# Side-chain swaps in a nanobody against a DUF3572 protein

The target is a DUF3572 domain-containing protein from Paracoccaceae.

Target sequence: MAAAGRNSPTDFAEALALKALEFLSRRGDLLNVFLGSTGMSADDLRARLSDPEVLAAAMDFLMLDDRWVVDFATEAGINPEKILAVRRQLPGGDLPHWT

Starting nanobody binder, numbered sequentially along the chain: QVQLVESGGGLVQPGGSLRLSCAASGFTFSKSQMNWYRQVPGQGLEWVTSIITPTFKLYADSVKGRFTVSRDNPKSTVSLQMNSLKPEDTGVYYCMAIALKRGAPEHWGQGTQVTVSS

Modelled complex:
């Protein structure tokens, strides 16, 4: 049962994080570096694309470099500040980020 | 009713090419991850490739650089272009669909035979 006339902030955050994984997949070796940092194989990733913790990890990885964040935000057509707000909606969003 | 129907399998010489197709119906295709698996003789089921969006693709190491997956969301089809085929690529290739949400069930096709032999 869904609340009529309302959007879930978590749904938007998860959709954006999936776009972040797509962004990483198209840029040199970044997806492989992400997988290595989490201990996942490509097979693990394909099985966990709906896992909020994997999606949060992808956003954390993206946020390691401001240039990646700016490029991603440009592709997605959003303000880079929105990316931080999105991260807060995913698991572990209240924790300090590594930069 | 979810249906996935693979086609395009056949016999080909080593170094040759084949293009597999999977026609899907009965679910929201554009919101589903599409996958190719293969059953190799004498071995278990092996993941080959996945395509999440037209540009988001994942490949097993054994097929990278030789295979290309694509999808046509308006036509609800996913395709697998297989180049530089090797005898070890021989097997039954299955299409599998899963919605991008937690706990979604897997839907499997019937498979299409690919044989790479001289």
């Amino acid at each position: 049962m869904a609340a009529a006339g309302r959007n879930s902030p978590t749904d938007f955050a998860e959709a954006l994080a999936l776009k972040a994984l797509e962004f990483l997949s198209r840029r040199g070796d970044l997806l492989n570096v992400f997988l290595g940092s989490t201990g996942m194989s490509a097979d693990d990733l394909r099985a966990r694309l709906s896992d909020p913790e994997v999606l949060a990890a992808a956003m954390d990885f993206l946020m390691l470099d401001d240039r990646w964040v700016v490029d991603f935000a440009t592709e997605a057509g959003i303000n880079p500040e929105k990316i931080l707000a999105v991260r807060r909606q995913l698991p572990g969003g209240d924790l300090p980020h590594w930069t | 009713q979810v249906q996935l129907v693979e086609s395009g399998g056949g016999l080909v010489q080593p170094g040759g090419s084949l293009r597999l197709s999977c026609a899907a119906s009965g679910f929201t295709f554009s919101k589903s991850q599409m996958n190719w698996y293969r059953q190799v003789p004498g071995q278990g089921l092996e993941w080959v490739t996945s395509i999440i969006t037209p540009t988001f693709k994942l490949y097993a190491d054994s097929v990278k650089g030789r295979f290309t997956v694509s999808r046509d969301n308006p036509k609800s089809t996913v395709s697998l272009q297989m180049n530089s085929l090797k005898p070890e690529d021989t097997g039954v290739y299955y299409c599998m669909a899963i919605a991008l949400k937690r706990g979604a069930p897997e839907h499997w096709g019937q498979g299409t035979q690919v044989t790479v032999s001289s």

All structures and binding outcomes here are computed predictions, with no affinity measurements behind them.

## 1. T55N and L100I

The binder's T55, in CDR2, hydrogen-bonds to target E22 and rests against R26. Its L100, in CDR3, touches target L49. Do T55N and L100I reduce binding?

Prediction: No, they increase it, and this variant becomes the incumbent, the best design so far. N55 only grazes target E22, S25 and R26, while I100 now meets target L18. Branched isoleucine may suit this hydrophobic patch, but neither swap is tested alone.

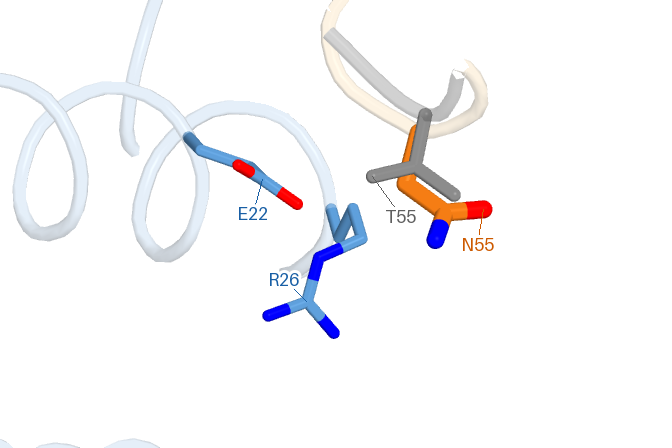
T55N beside target E22 and R26, with the old side chain gray, the new one orange and target residues blue. Each close-up shows one of several predicted models, with close polar atoms joined by dashes; the text counts only contacts that most of the models share.

## 2. N35F and L58W

Binder N35, in CDR1, brushes target R46, and L58, in CDR2, lies against L45 and R46. Is the N35F/L58W variant predicted to be the better binder?

Prediction: No, it is predicted far worse, with no reliable placement on the target. Two bulky rings may crowd the space around target R46.

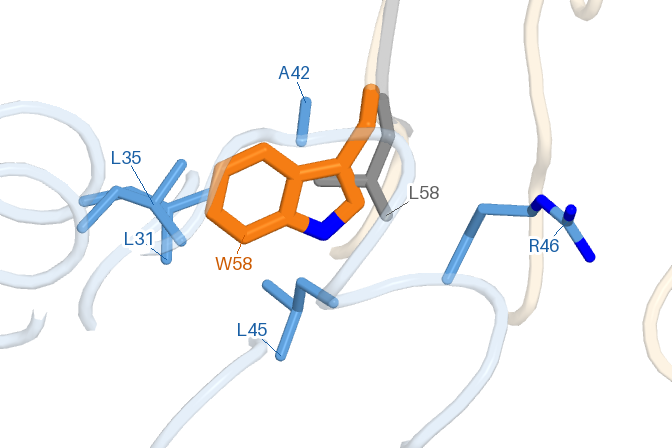
L58W overlaid on the incumbent's pose, near target A42, L45 and R46.

## 3. N55R and F56V

Binder N55 skims target E22, S25 and R26. Its CDR2 neighbor F56 nestles against target L21, E22, S25 and L49. Does the N55R/F56V variant bind more tightly than the incumbent?

Prediction: No; modelled binding is far weaker, and the pose is uncertain. Valine probably leaves much of the ring's space empty, and arginine may be repelled by target R26.

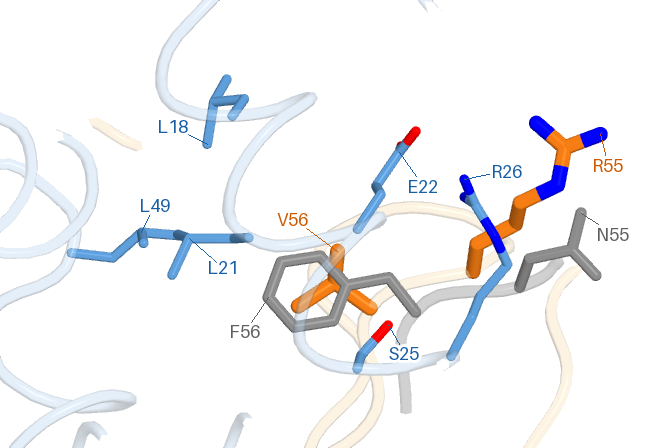
F56V and N55R with target L21, E22, S25, R26 and L49.

## 4. F56L and L58I

Binder F56 covers the target's L21/L49 patch, and L58 contacts target L45 and R46. Is F56L with L58I a gain, a loss or neutral for binding?

Prediction: A large loss, with no dependable pose. Both positions stay hydrophobic, which suggests that shape matters too: leucine lacks the flat ring, and isoleucine branches closer to the backbone.

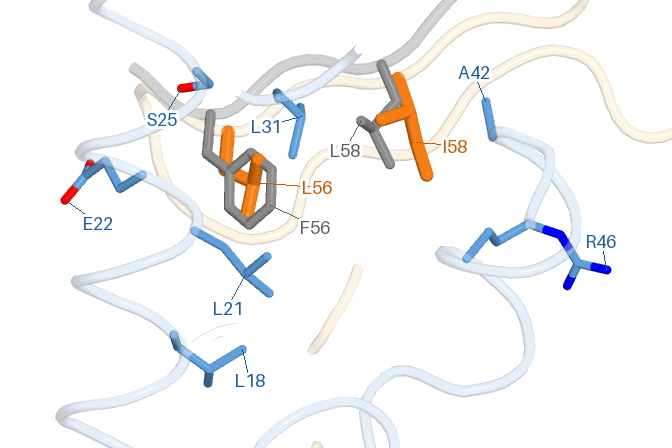
F56L and L58I with target L21, E22, S25, A42 and R46.

## 5. Q33D and F56W

Binder Q33, in CDR1, hydrogen-bonds to the backbone of target R46, while F56 lies against L21 and L49. What is the binding outcome of Q33D with F56W?

Prediction: A large reduction, leaving the complex ill-defined. Aspartate is shorter than glutamine and cannot donate a hydrogen bond, and tryptophan may be too big for the site.

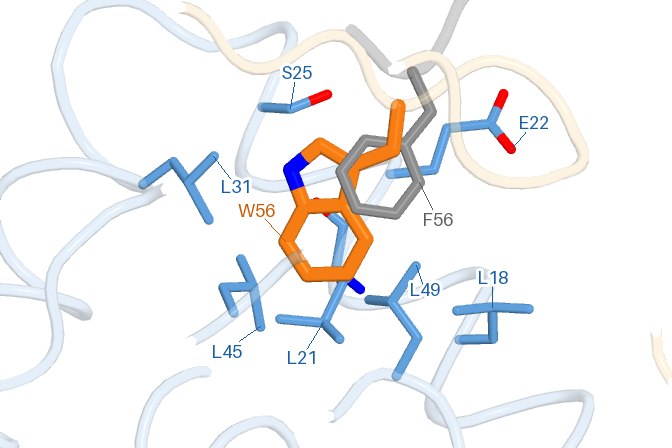
F56W overlaid on the incumbent's pose, among target L21, E22, S25 and L49.

## 6. F56W and R102G

In the incumbent, CDR3 residue R102 forms a salt bridge with target E14, and F56 occupies the L21/L49 patch. Do F56W and R102G reduce binding?

Prediction: Yes, sharply, and no convincing pose emerges. Glycine cannot form the salt bridge and may loosen the loop. Still, tryptophan is common to this variant and the previous one, making it the likelier cause.

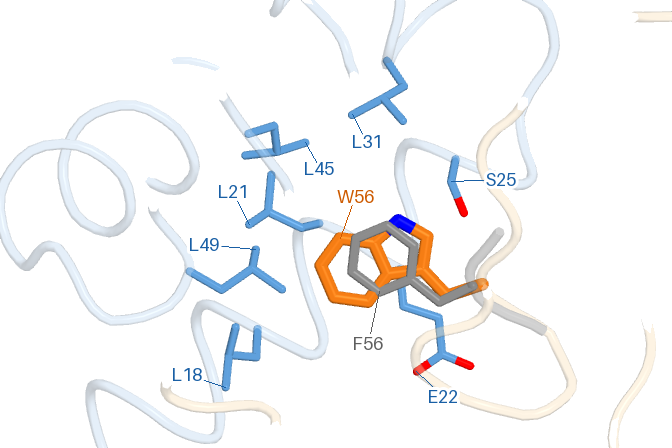
F56W with target L21, E22, S25 and L49.

## 7. T53S and R102N

Binder T53, in CDR2, both touches and hydrogen-bonds to target E22, and R102 pairs with target E14. Is the T53S/R102N variant predicted to be the better binder?

Prediction: No, it is predicted comparable, so the incumbent stays. Serine's hydroxyl keeps the bond to E22. N102 gives up the salt bridge and only grazes target S50, while binder I100 gains contact with target L49. The bridge appears dispensable here, though the added contact may compensate.

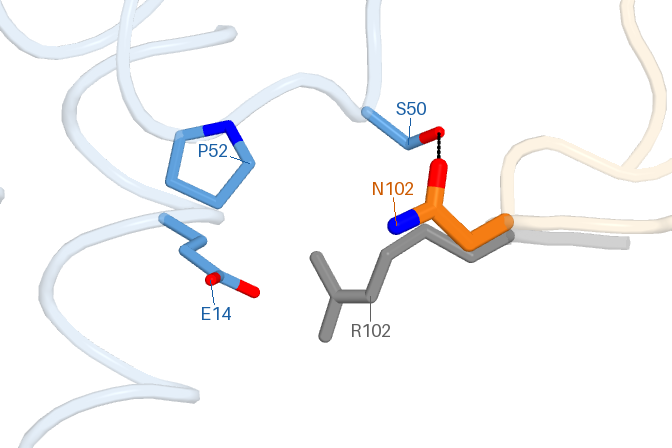
R102N near target E14, S50 and P52.

## 8. F56M and K101N

Binder F56 sits against target L21, E22, S25 and L49, whereas K101, in CDR3, has only a glancing contact with target S50. Does the F56M/K101N variant bind more tightly than the incumbent?

Prediction: No; computed binding is far weaker, without a trustworthy pose. Flexible methionine may be a poor substitute for a rigid ring, though K101N could also contribute.

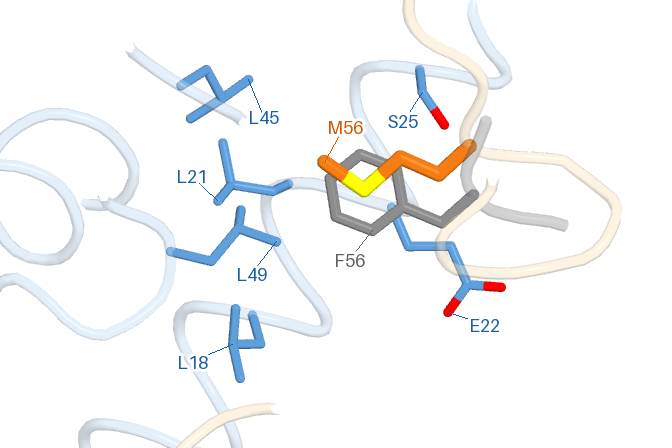
F56M with target L21, E22, S25 and L49.

## 9. N35D and K101R

Binder N35 lightly touches target R46, and K101 does the same to target S50. Is N35D with K101R a gain, a loss or neutral?

Prediction: A gain, and both swaps join the incumbent. The two contacts remain faint, but binder I100 now reaches target L49 as well as L18. Aspartate may complement the positive charge of R46, although no salt bridge appears and neither swap can be credited alone.

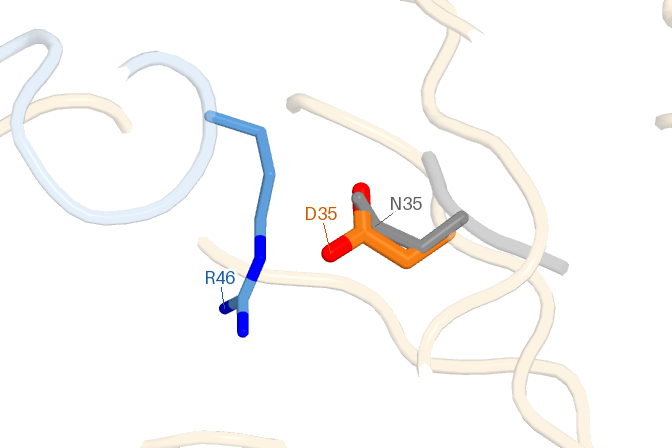
N35D beside target R46.

## 10. Q33E and I98K

Binder Q33 bonds to the backbone of target R46, while I98, in CDR3, has no lasting target contact. What is the binding outcome of Q33E with I98K?

Prediction: A large reduction, with the binder's position unresolved. Glutamate keeps glutamine's length but loses its hydrogen-bond donor. Lysine might also disturb the support of the CDR3 loop.

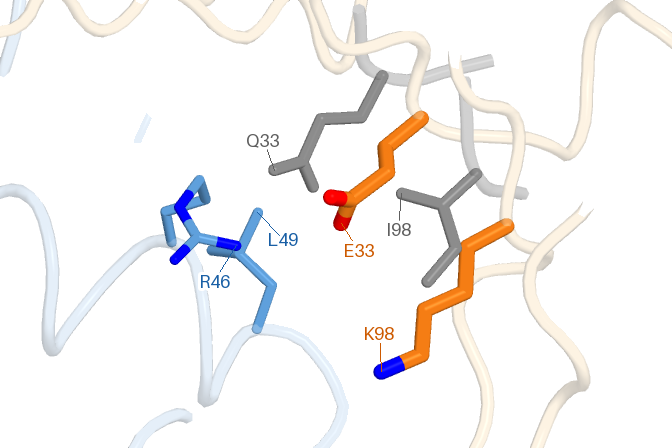
Q33E and I98K with target R46 and L49.

## 11. I100V and R101L

Binder I100 bridges target L18 and L49, and R101 skims target S50. Do I100V and R101L reduce binding?

Prediction: Yes, greatly. V100 retains only a faint contact with target L18, and L101 brushes target A15, L49, S50 and L55. These scattered touches apparently cannot replace isoleucine's close fit.

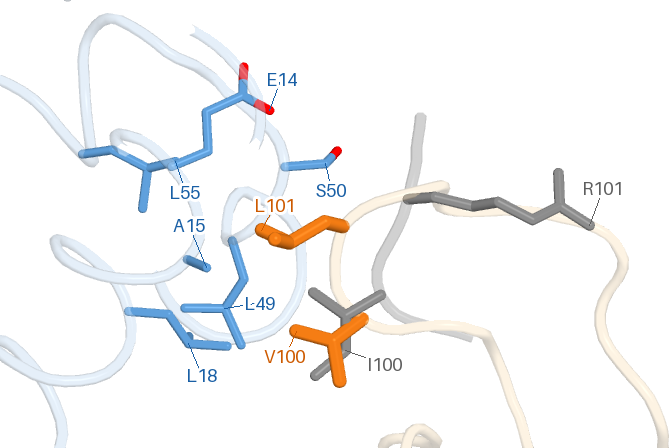
I100V and R101L with target A15, L18, L49, S50 and L55.

## 12. N55D and Y59L

Binder N55 now rests against target R26, and Y59, in CDR2, grazes target A42. Is the N55D/Y59L variant predicted to be the better binder?

Prediction: No, it is predicted far worse. D55 puts a negative charge close to target E22, and L59 makes no steady contact. Repulsion is a plausible cause, though the missing tyrosine may matter too.

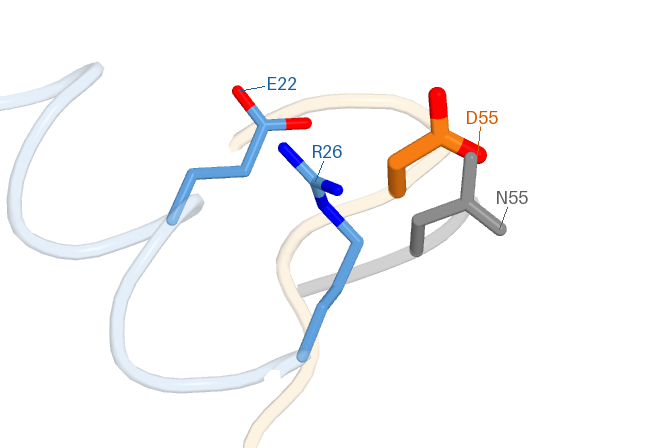
N55D near target E22 and R26.

## 13. F56A and L58P

Binder F56 contacts the target's L21/L49 patch, and L58 contacts neighboring L45 and R46. Does the F56A/L58P variant bind more tightly than the incumbent?

Prediction: No; modelled binding is far weaker, and no pose is credible. Alanine removes the ring, while proline sheds hydrophobic surface and may distort the CDR2 strand.

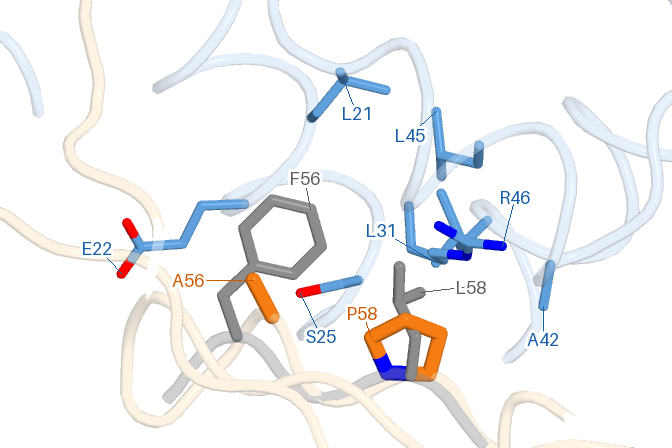
F56A and L58P overlaid on the incumbent's pose, near target L21, E22, L45 and R46.

## 14. F56I and I100R

Binder F56 and I100 both touch target L49, with F56 also meeting L21 and I100 meeting L18. Is F56I with I100R a gain, a loss or neutral?

Prediction: A large loss, with no reliable docking. Isoleucine probably cannot cover the ring's footprint, and arginine brings a charge to a surface of leucines.

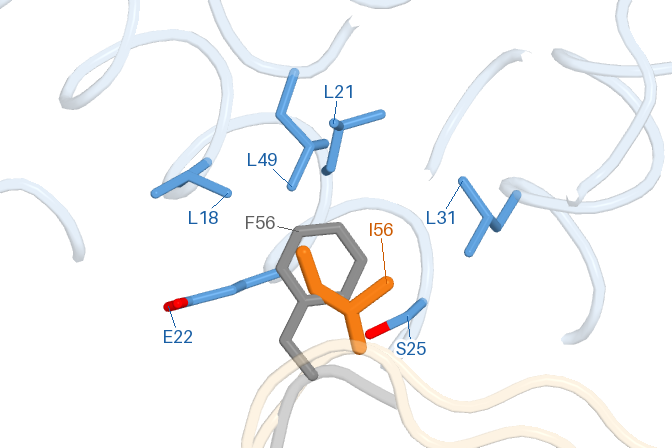
F56I with target L18, L21, E22, S25 and L49.

## 15. Q33L and T53H

Binder Q33 hydrogen-bonds to the backbone of target R46, and T53 to target E22. What is the binding outcome of Q33L with T53H?

Prediction: A reduction. H53 keeps the bond to E22, but L33 merely leans on R46. Target R46 gains a salt bridge with binder D35 and a hydrogen bond with binder S50, while losing its bond to framework Y37. Binder K64 bonds to target N32, and I100 loses target L18 and L49. The new polar links seem not to repay the lost bonds and hydrophobic contact.

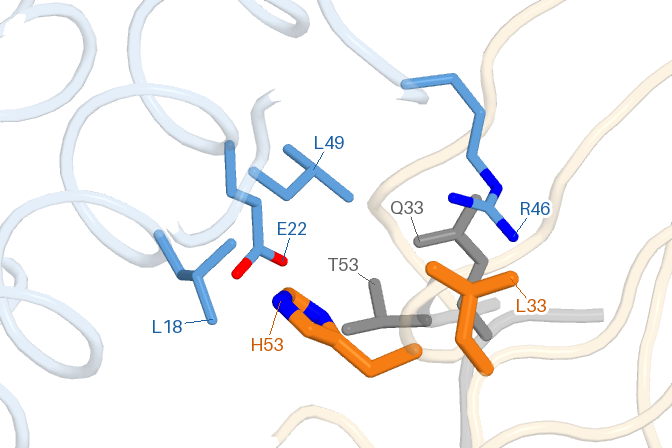
Q33L and T53H with target L18, E22, R46 and L49.

## 16. S32Y and K57M

Neither binder S32, in CDR1, nor K57, in CDR2, touches the target consistently. Do S32Y and K57M reduce binding?

Prediction: No, they increase it, and both enter the incumbent. Neither new side chain makes steady target contact, and binder T53 fits less closely against target E22 while keeping its hydrogen bond. The contacts do not explain this gain.

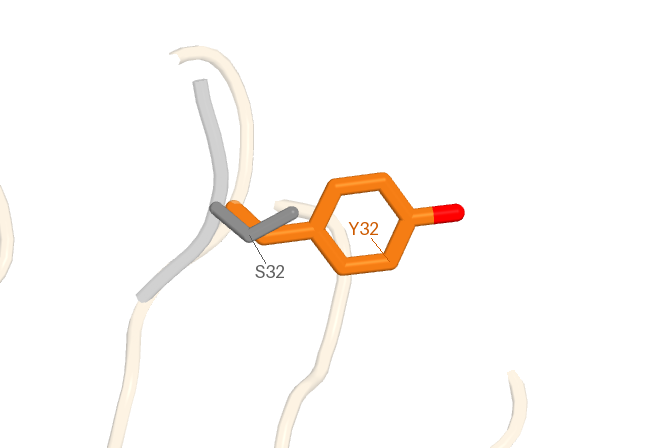
S32Y, with no target residue close enough to be drawn.

## 17. F56Y and I100S

Binder F56 lies against target L21, E22, S25 and L49, and I100 now touches target L18, L49 and S50. Is the F56Y/I100S variant predicted to be the better binder?

Prediction: No, it is predicted far worse, with no settled pose. Tyrosine may push a hydroxyl into a snug, largely nonpolar site, while serine gives up isoleucine's hydrophobic bulk.

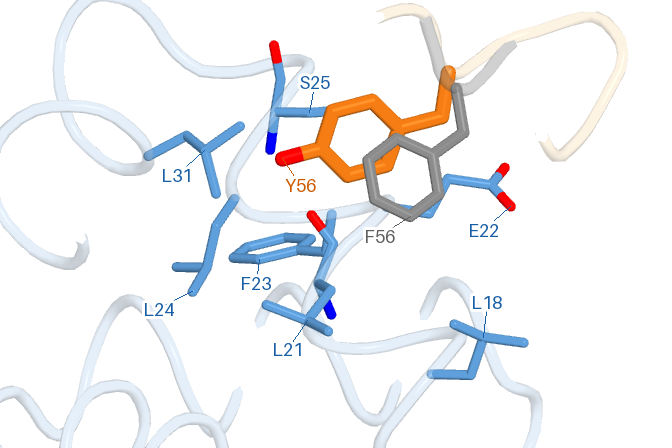
F56Y overlaid on the incumbent's pose, among target L18, L21, E22 and S25.

## What the target wants from a binder

The best design is variant 16, carrying S32Y, N35D, T55N, K57M, L100I and K101R. It is predicted to bind far better than the start, with moderate confidence in its interface.

Final sequence: QVQLVESGGGLVQPGGSLRLSCAASGFTFSKYQMDWYRQVPGQGLEWVTSIITPNFMLYADSVKGRFTVSRDNPKSTVSLQMNSLKPEDTGVYYCMAIAIRRGAPEHWGQGTQVTVSS

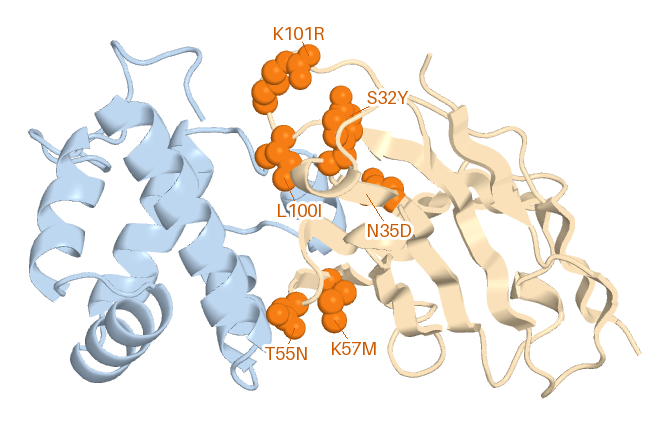
The final complex, with the target pale blue, the binder pale orange and side chains that differ from the start as orange spheres.

The predictions favor well-fitted hydrophobic side chains over the target's leucines. Binder F56 covers target L21 and L49, and every variant replacing it fares far worse, though always with a second swap. Binder I100 spans target L18 and L49, I52 adds to the cover of L49, and L58 meets L45 and R46.

Around target R46, they favor binder Q33 bonding to the backbone, Y37 supplying another hydrogen bond, and framework W47 resting against target A42, D43 and R46. Target E22 suits a hydrogen-bond donor at binder position 53, either threonine or serine. Binder R102 pairs with target E14 and contacts S50 and P52, but appears more replaceable.

Since swaps come in pairs, the cautions are inferences. The predictions disfavor replacing binder Q33, F56 or L58, placing a charge at position 55 between target E22 and R26, and making position 100 smaller or polar.